# Tuning a helical minibinder against a SPOR domain-containing protein

The target was a SPOR domain-containing protein from Verrucomicrobiaceae, possibly just one domain of it. Its binding site combined aromatic-rich strands with helices bearing both hydrophobic and charged side chains.

Target sequence: MSSRLLLPLVCIFGLFAEVSAQEKPGSAPGKAPETKPVKVKPSKVSSAKGREREKLFTEWMPISALRTLNDKKREAGEQMIYFEYHEGKEQYRAIHSKAIRFNGWYWDVIYSEKSMEEEVASYKTRGFAPAFVVLERNFYQALFVKPEQLSETQKLLKDLGIEPPTVK

Starting binder: MTEEEARRRFEELFDELVRRGEAAGLSPEGMARFQRKMERSFAIMLMNQDQDEGFERLARKLRRLLEEELA

Predicted complex (target, then binder):
């Protein structure tokens, strides 16, 4: 919006605010325990299953439409188990399955390997395991599920040609 | 939280981080990339079941993303 700028802000924020205020009190008391570093080899996506996978995707749609579709599908007993993001269109498409309904999940998009490994470690401390971590050009897209559903979820994803990540 | 509340909180966080990026000298191209990444991250967060923890995680991720864009 406007060109404020004034100010100023350069002097105030650039030097101090980032370093101290945001990390200690705002980190959420009692939220997450300390994380240990992990190394993650991303999921491989098989080109051999690409044509079969293409038949299972929805059409491309804006994220709000995907959310609405996911809610409707879930009421009908279907679960989104994979998605793709099209950066040029700012659109998404998904694959749903009637074979599983997640008891807990997180979808995530992460923009560096370091952050991806930190998020995997952080999710682990919260009781979530990565079902897939796929590198697309310059970002990672991922699904985290409860450990008791991990094996079944990964089996469904392997049928689509999407291998589990390796976490050490 | 409701989606309306999440969007309000995101708009406040977005504006804060834009001001900080401008103050720290982020280029116009870097700012555009940063803004797109923030909006995308919020949209993904809205697909998650626990939006309270999802928002807390989002906020931490976006602050880290700003540091990465400035490096």
């Amino acid at each position: 919006m406007s060109s404020r700028l004034l100010l100023p802000l350069v002097c105030i924020f650039g030097l101090f605010a980032e370093v101290s205020a945001q990390e200690k009190p705002g980190s959420a008391p009692g939220k997450a325990p300390e994380t240990k570093p992990v190394k993650v080899k991303p999921s491989k996506v098989s080109s051999a299953k690409g044509r079969e996978r293409e038949k299972l995707f929805t059409e491309w749609m804006p994220i709000s439409a995907l959310r609405t579709l996911n809610d409707k599908k879930r009421e009908a007993g279907e679960q989104m188990i994979y998605f793709e993001y099209h950066e040029g269109k700012e659109q998404y498409r998904a694959i749903h399955s009637k074979a599983i309904r997640f008891n807990g999940w997180y979808w995530d998009v992460i923009y560096s390997e370091k952050s991806m490994e930190e998020e995997v470690a952080s999710y682990k401390t919260r009781g979530f395991a990565p079902a897939f971590v796929v590198l697309e050009r310059n970002f990672y897209q991922a699904l985290f599920v409860k450990p008791e559903q991990l094996s079944e979820t990964q089996k469904l994803l392997k049928d689509l040609g999407i291998e589990p990540p390796t976490v050490k | 939280m409701t989606e309306e509340e999440a969007r309000r909180r995101f708009e406040e966080l977005f504006d804060e981080l834009v001001r900080r990026g401008e103050a720290a000298g982020l280029s116009p191209e870097g700012m555009a990339r940063f803004q797109r990444k923030m909006e995308r991250s919020f949209a993904i967060m809205l697909m998650n079941q626990d939006q309270d923890e999802g928002f807390e995680r989002l906020a931490r991720k976006l602050r880290r993303l700003l540091e990465e864009e400035l490096a």

The 71-residue binder had three helices. Helix 2 lay against the target's I63, F83 and W107, the following loop ran past the target's W105 and Y106, and helix 3 faced a stretch from the target's Y111 to R126.

All structures and binding effects described here came from computational prediction, and none was measured in a laboratory. In each round, a script made one or more swaps in the incumbent, the best design up to that point.

## Helix 3 and the loop before it

Round 1 swapped E to D at position 68 and L to V at position 70. The binder's E68 had hydrogen-bonded to the target's S112 and S115, while its L70 had no stable partner. No net effect on binding was predicted, and the incumbent stayed. Neither new residue held a contact, which suggested that those serine bonds were dispensable.

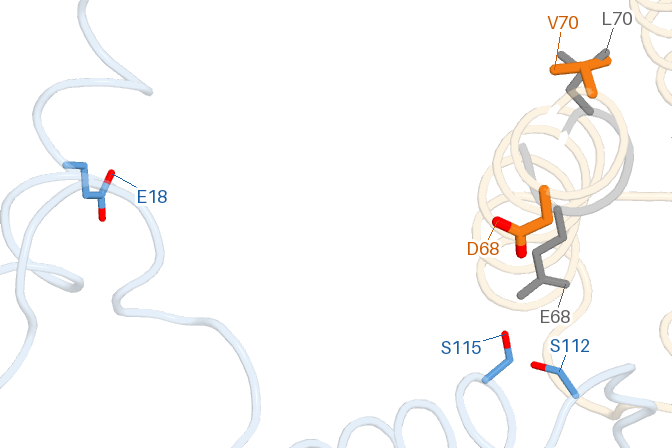
E to D at 68 and L to V at 70 with target E18, S112 and S115; close-ups show old side chains in gray, new ones in orange and target residues in blue. Dashes in these pictures mark polar contacts in a single prediction; the text goes by what most predictions agree on, which may be fewer bonds.

Round 2 swapped N to R at position 48, in the loop. The asparagine had rested against the target's Y106 and hydrogen-bonded to the backbone of W107. The swap greatly destabilized the modelled complex and was dropped. Arginine reached the target's D108 and Y123 but gave up the backbone bond. The binder moved, and its M47 also lost a backbone bond to the target's W105. A long side chain here probably pried the loop away from the strand, a cost that a new salt bridge could not repay.

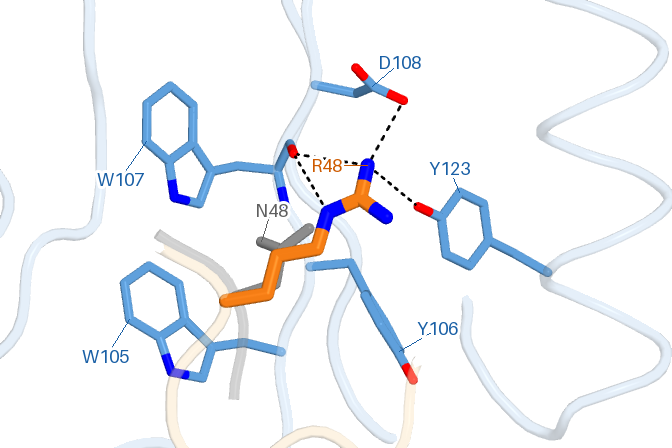
N to R at 48 with target W105, Y106, W107, D108 and Y123.

Round 3 swapped A to G at position 43 and R to M at position 57. The alanine had touched the target's I63, and the arginine had engaged the target's E119, S122 and Y123. This variant was predicted to bind better and became the incumbent. Glycine only grazed the target, while methionine settled against its Y106, Y123 and R126. A flexible, nonpolar chain plausibly suited those aromatic rings, although neither swap was tested alone.

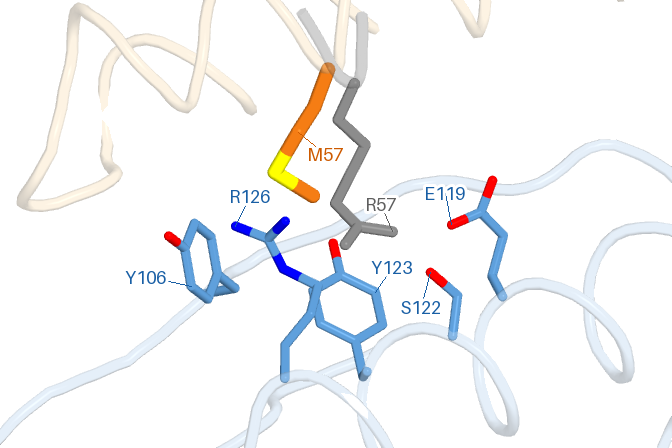
R to M at 57 with target Y106, E119, S122, Y123 and R126.

## Helix 2 and the target's strands

Round 4 swapped R to S at position 40, L to F at position 46 and D to E at position 50. The arginine had lain across the target's Y85, V109 and F139, the leucine had met I63 and R67, and the aspartate had brushed Y106. Predicted binding showed no net change, so none was kept. In a shifted pose, serine hydrogen-bonded to the target's Y85 and E90, phenylalanine touched only R67, and glutamate found no partner. New polar bonds may have offset the lost packing.

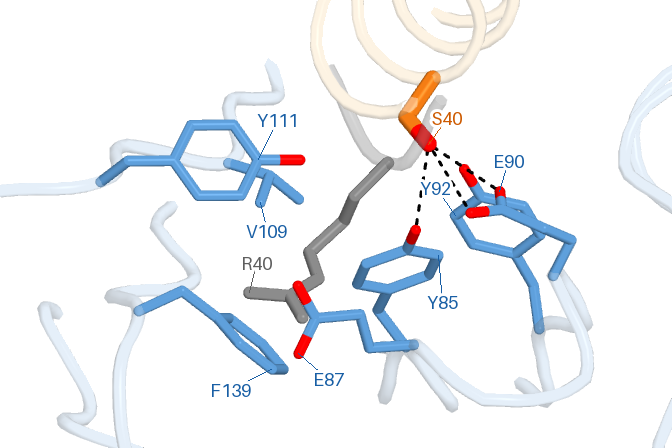
R to S at 40 with target Y85, E87, E90, V109 and F139.

Round 5 swapped Q to H at position 49, where glutamine had leaned on the target's W105. The swap stabilized the predicted complex and was carried forward. With the binder repositioned, histidine contacted the target's G104, W105, Y106 and F128. It also hydrogen-bonded to the W105 backbone, including through its own main chain. A flat ring with polar nitrogens likely suited a spot offering both aromatic neighbors and available backbone.

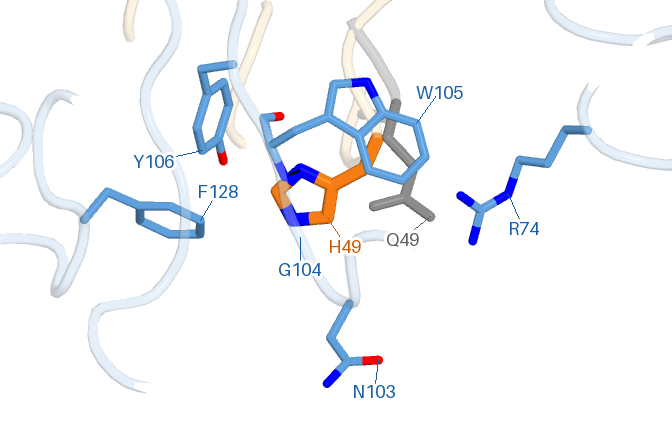
Q to H at 49 with target G104, W105, Y106 and F128.

Round 6 swapped K to F at position 37, I to V at position 44 and N to S at position 48. On the target, the lysine had touched Y111, the isoleucine Y92, W107 and V109, and the asparagine Y106 and the W107 backbone. The variant was predicted to bind better and took over as incumbent.

The binder settled differently, with phenylalanine against the target's V109, I110, Y111 and F139, and valine against F83, W107, D108 and V109. Serine preserved the backbone bond that arginine had lost in round 2. The binder's R33 also gained hydrogen bonds, while its R40 lost some. Covering a hydrophobic patch with phenylalanine was a plausible benefit, but the credit belonged to the whole set.

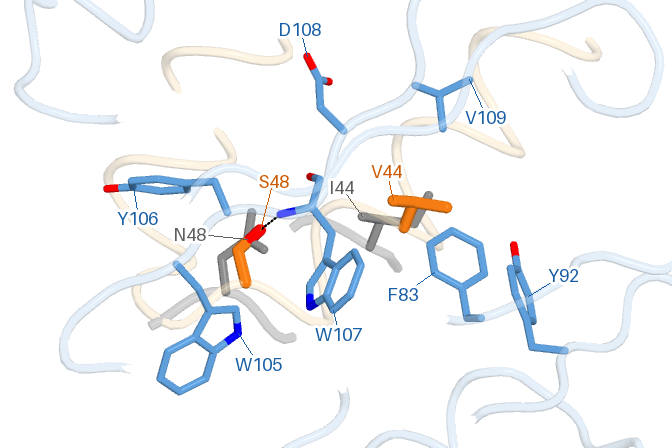
I to V at 44 and N to S at 48 with target F83, Y92, Y106, W107 and V109.

## Contacts along helices 2 and 3

Round 7 swapped M to L at position 57, R to M at position 63 and E to T at position 69. The methionine had touched the target's Y106, Y123 and R126, and the arginine had no regular partner. The glutamate had met the target's Y111 and K114 and hydrogen-bonded to S112 and S115. No net effect on binding was predicted, and the incumbent stood. Leucine retained the target's Y106 and R126, while the other new residues made no lasting contact. Either nonpolar chain seemed adequate at 57.

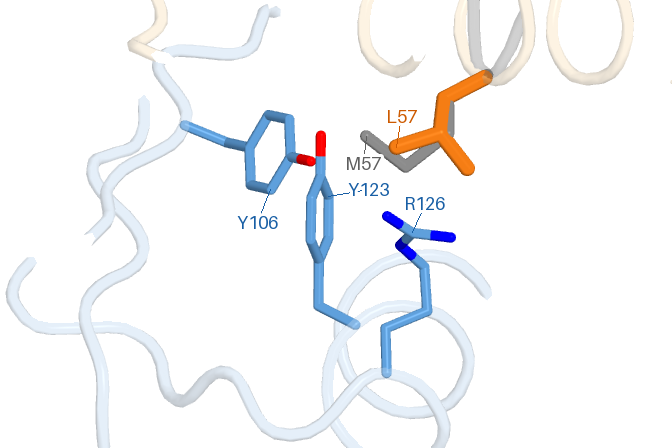
M to L at 57 with target Y106, Y123 and R126.

Round 8 swapped G to K at position 43, where glycine had skimmed the target's I63 and Y92. The modelled complex was about as stable, and glycine stayed. Lysine lay along the target's I63 and formed a salt bridge with E90, so there was apparently room for a long chain but little reward.

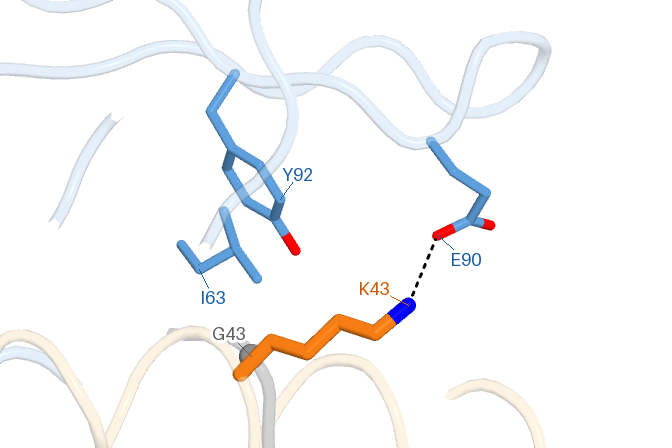
G to K at 43 with target I63, E90 and Y92.

Round 9 swapped E to D at position 3, R to Q at position 36 and M to Q at position 47. The glutamate had paired with the target's R67 and the arginine with E87. The methionine had nestled among the target's I63, L66, M80, F83 and W107. The variant was predicted to bind about equally and was set aside. Aspartate kept its salt bridge, and the binder's Q36 touched the target's F139. The binder's Q47 retained much of the packing and hydrogen-bonded to the target's N70, perhaps compensating for its polarity.

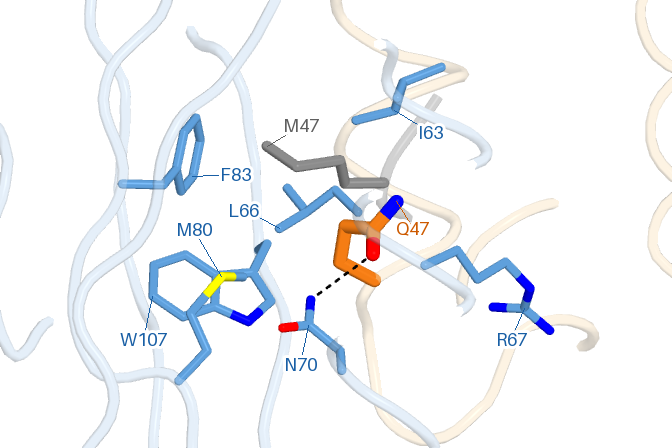
M to Q at 47 with target I63, L66, N70, M80 and W107.

Round 10 swapped E to N at position 53 and R to K at position 64, which had formed salt bridges with the target's R126 and E119, respectively. Predicted binding barely changed, and neither swap was kept. Asparagine rested on the target's Y106, and lysine paired with E118. These particular charge pairs appeared replaceable.

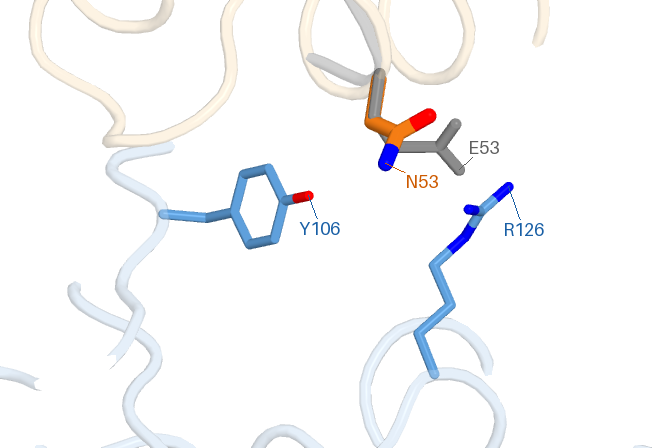
E to N at 53 with target Y106 and R126.

## The hydrophobic surface around the target's W107

Round 11 swapped M to F at position 47, in the cluster of target I63, L66, M80, F83 and W107. The predicted complex was essentially as stable, so methionine remained. Phenylalanine kept those neighbors and the backbone bond to the target's W105, and added R67 and Y92. That bond was shared by M, Q and F, and may have mattered more than the side chain.

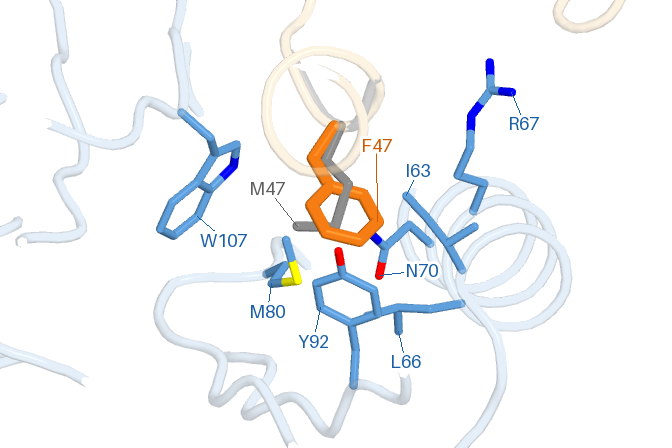
M to F at 47 with target I63, L66, M80, Y92 and W107.

Round 12 swapped V to W at position 44, where valine had met the target's F83, W107, D108 and V109. The variant was expected to bind about equally and was not adopted. Tryptophan extended to the target's Y85 and Q141 as well, but valine had probably covered the useful surface already.

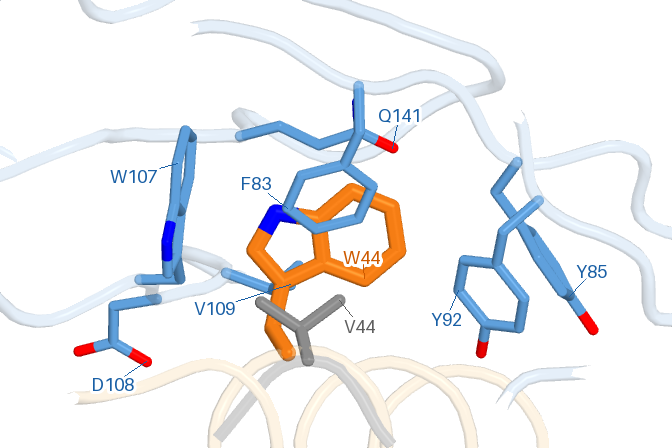
V to W at 44 with target F83, Y85, W107, V109 and Q141.

## Polar positions around the interface

Round 13 swapped R to Q at position 36 and Q to H at position 51. The arginine had paired with the target's E87, and the glutamine had grazed R67. No net effect on binding was predicted, leaving the incumbent in place. The binder moved, and its H51 held no contact. Its Q36 hydrogen-bonded to the target's E87 and touched F139, plausibly replacing the salt bridge.

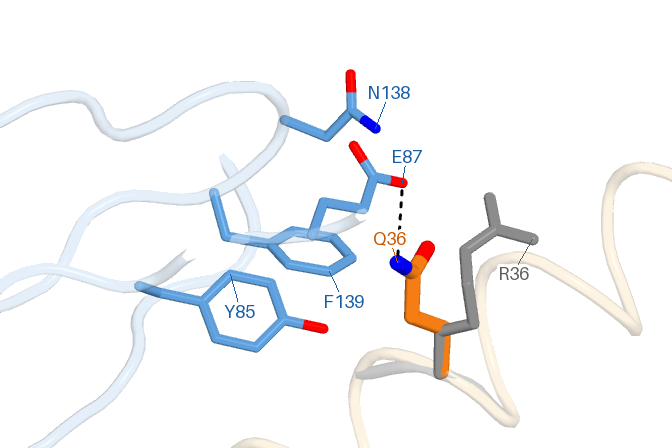
R to Q at 36 with target Y85, E87, N138 and F139, the old binder overlaid on the new pose.

Round 14 swapped R to Q at position 60, where arginine had sat near the target's similarly charged R126. Modelled stability was about the same, and arginine stayed. Glutamine made only glancing contact with that residue, so any repulsion it relieved was probably weak.

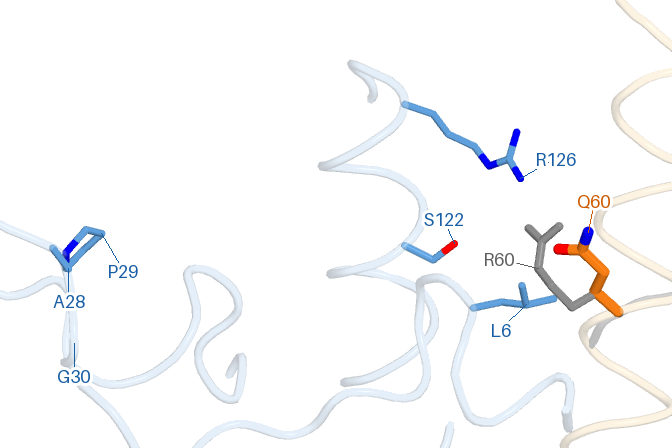
R to Q at 60 with target S122 and R126.

Round 15 swapped E to W at position 56, which had lacked a consistent partner. The variant was predicted to bind about equally and was passed over. Tryptophan lay against the target's R126, a common ring–arginine pairing that seemed to add little here.

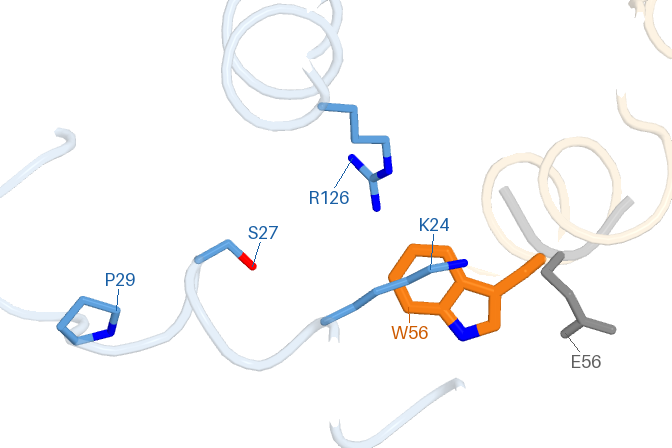
E to W at 56 with target K24, S27, P29 and R126.

Round 16 swapped E to Y at position 3, where glutamate had formed a salt bridge with the target's R67. No net change in binding was predicted, and glutamate remained. Tyrosine merely brushed the target's I63, S64 and R67, suggesting that helix 1 contributed little through this position.

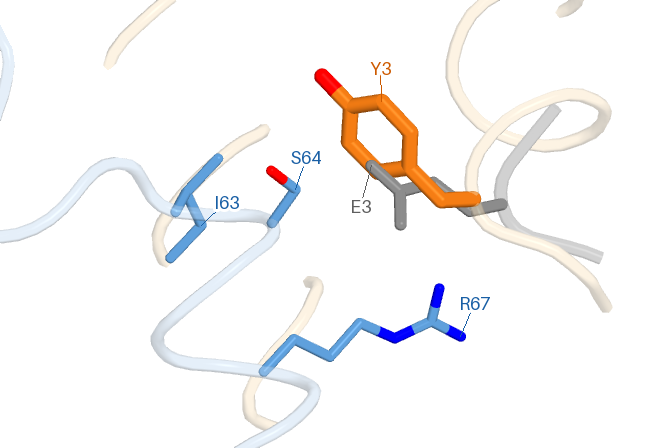
E to Y at 3 with target I63, S64 and R67.

Round 17 swapped S to D at position 41 and R to K at position 63. The serine had lightly touched the target's V109, and the arginine had no steady partner. The pair destabilized the predicted complex and was dropped. Aspartate landed near the target's negatively charged D108, while lysine stayed unengaged. The binder shifted, loosening the end of helix 3 from the target's Y111 and S112. Charge repulsion was the likelier cause, though the swaps were not separated.

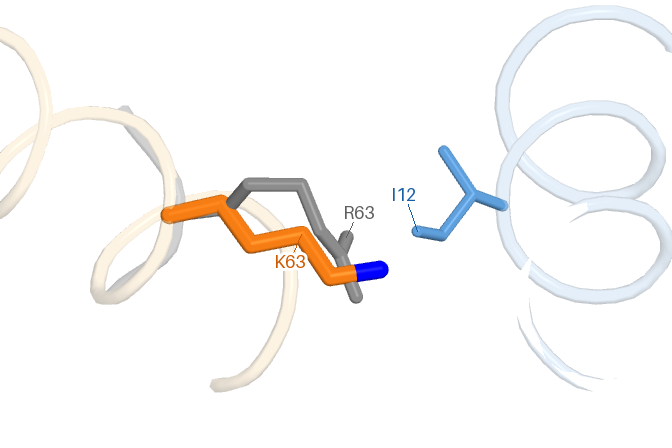
R to K at 63 with target I12, the old binder overlaid on the new pose.

## What this target wants

The best design overall came from round 6 and carried F37, G43, V44, S48, H49 and M57 as its changes. It was predicted to bind far better than the start, with a confidently modelled interface.

Final binder: MTEEEARRRFEELFDELVRRGEAAGLSPEGMARFQRFMERSFGVMLMSHDQDEGFEMLARKLRRLLEEELA

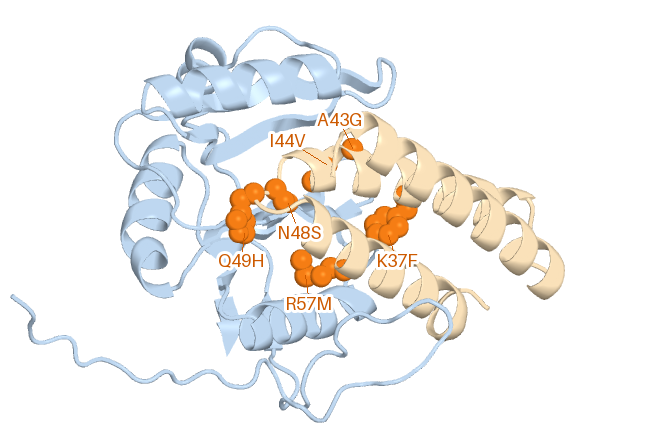
The final complex, with the target in pale blue, the binder in pale orange and side chains that differ from the start as orange spheres.

The predictions favored a binder loop held close to the target's W105–W107 backbone. That meant a short polar residue at binder position 48 and histidine at 49, the only swap to improve predicted binding alone.

Around that loop, they favored covering hydrophobic surface: phenylalanine at binder position 37 against the target's V109–Y111 and F139, a nonpolar residue at 44 against F83 and W107, and methionine or leucine at 57 against Y106. Support for these came from combined swaps. Binder position 47 accepted M, F or Q, and extra bulk at 44 or 47 brought no predicted gain.

Most peripheral salt bridges that were tested appeared negotiable. The predictions argued strongly against arginine at binder position 48 and, less certainly, against a negative charge at 41, beside the target's D108.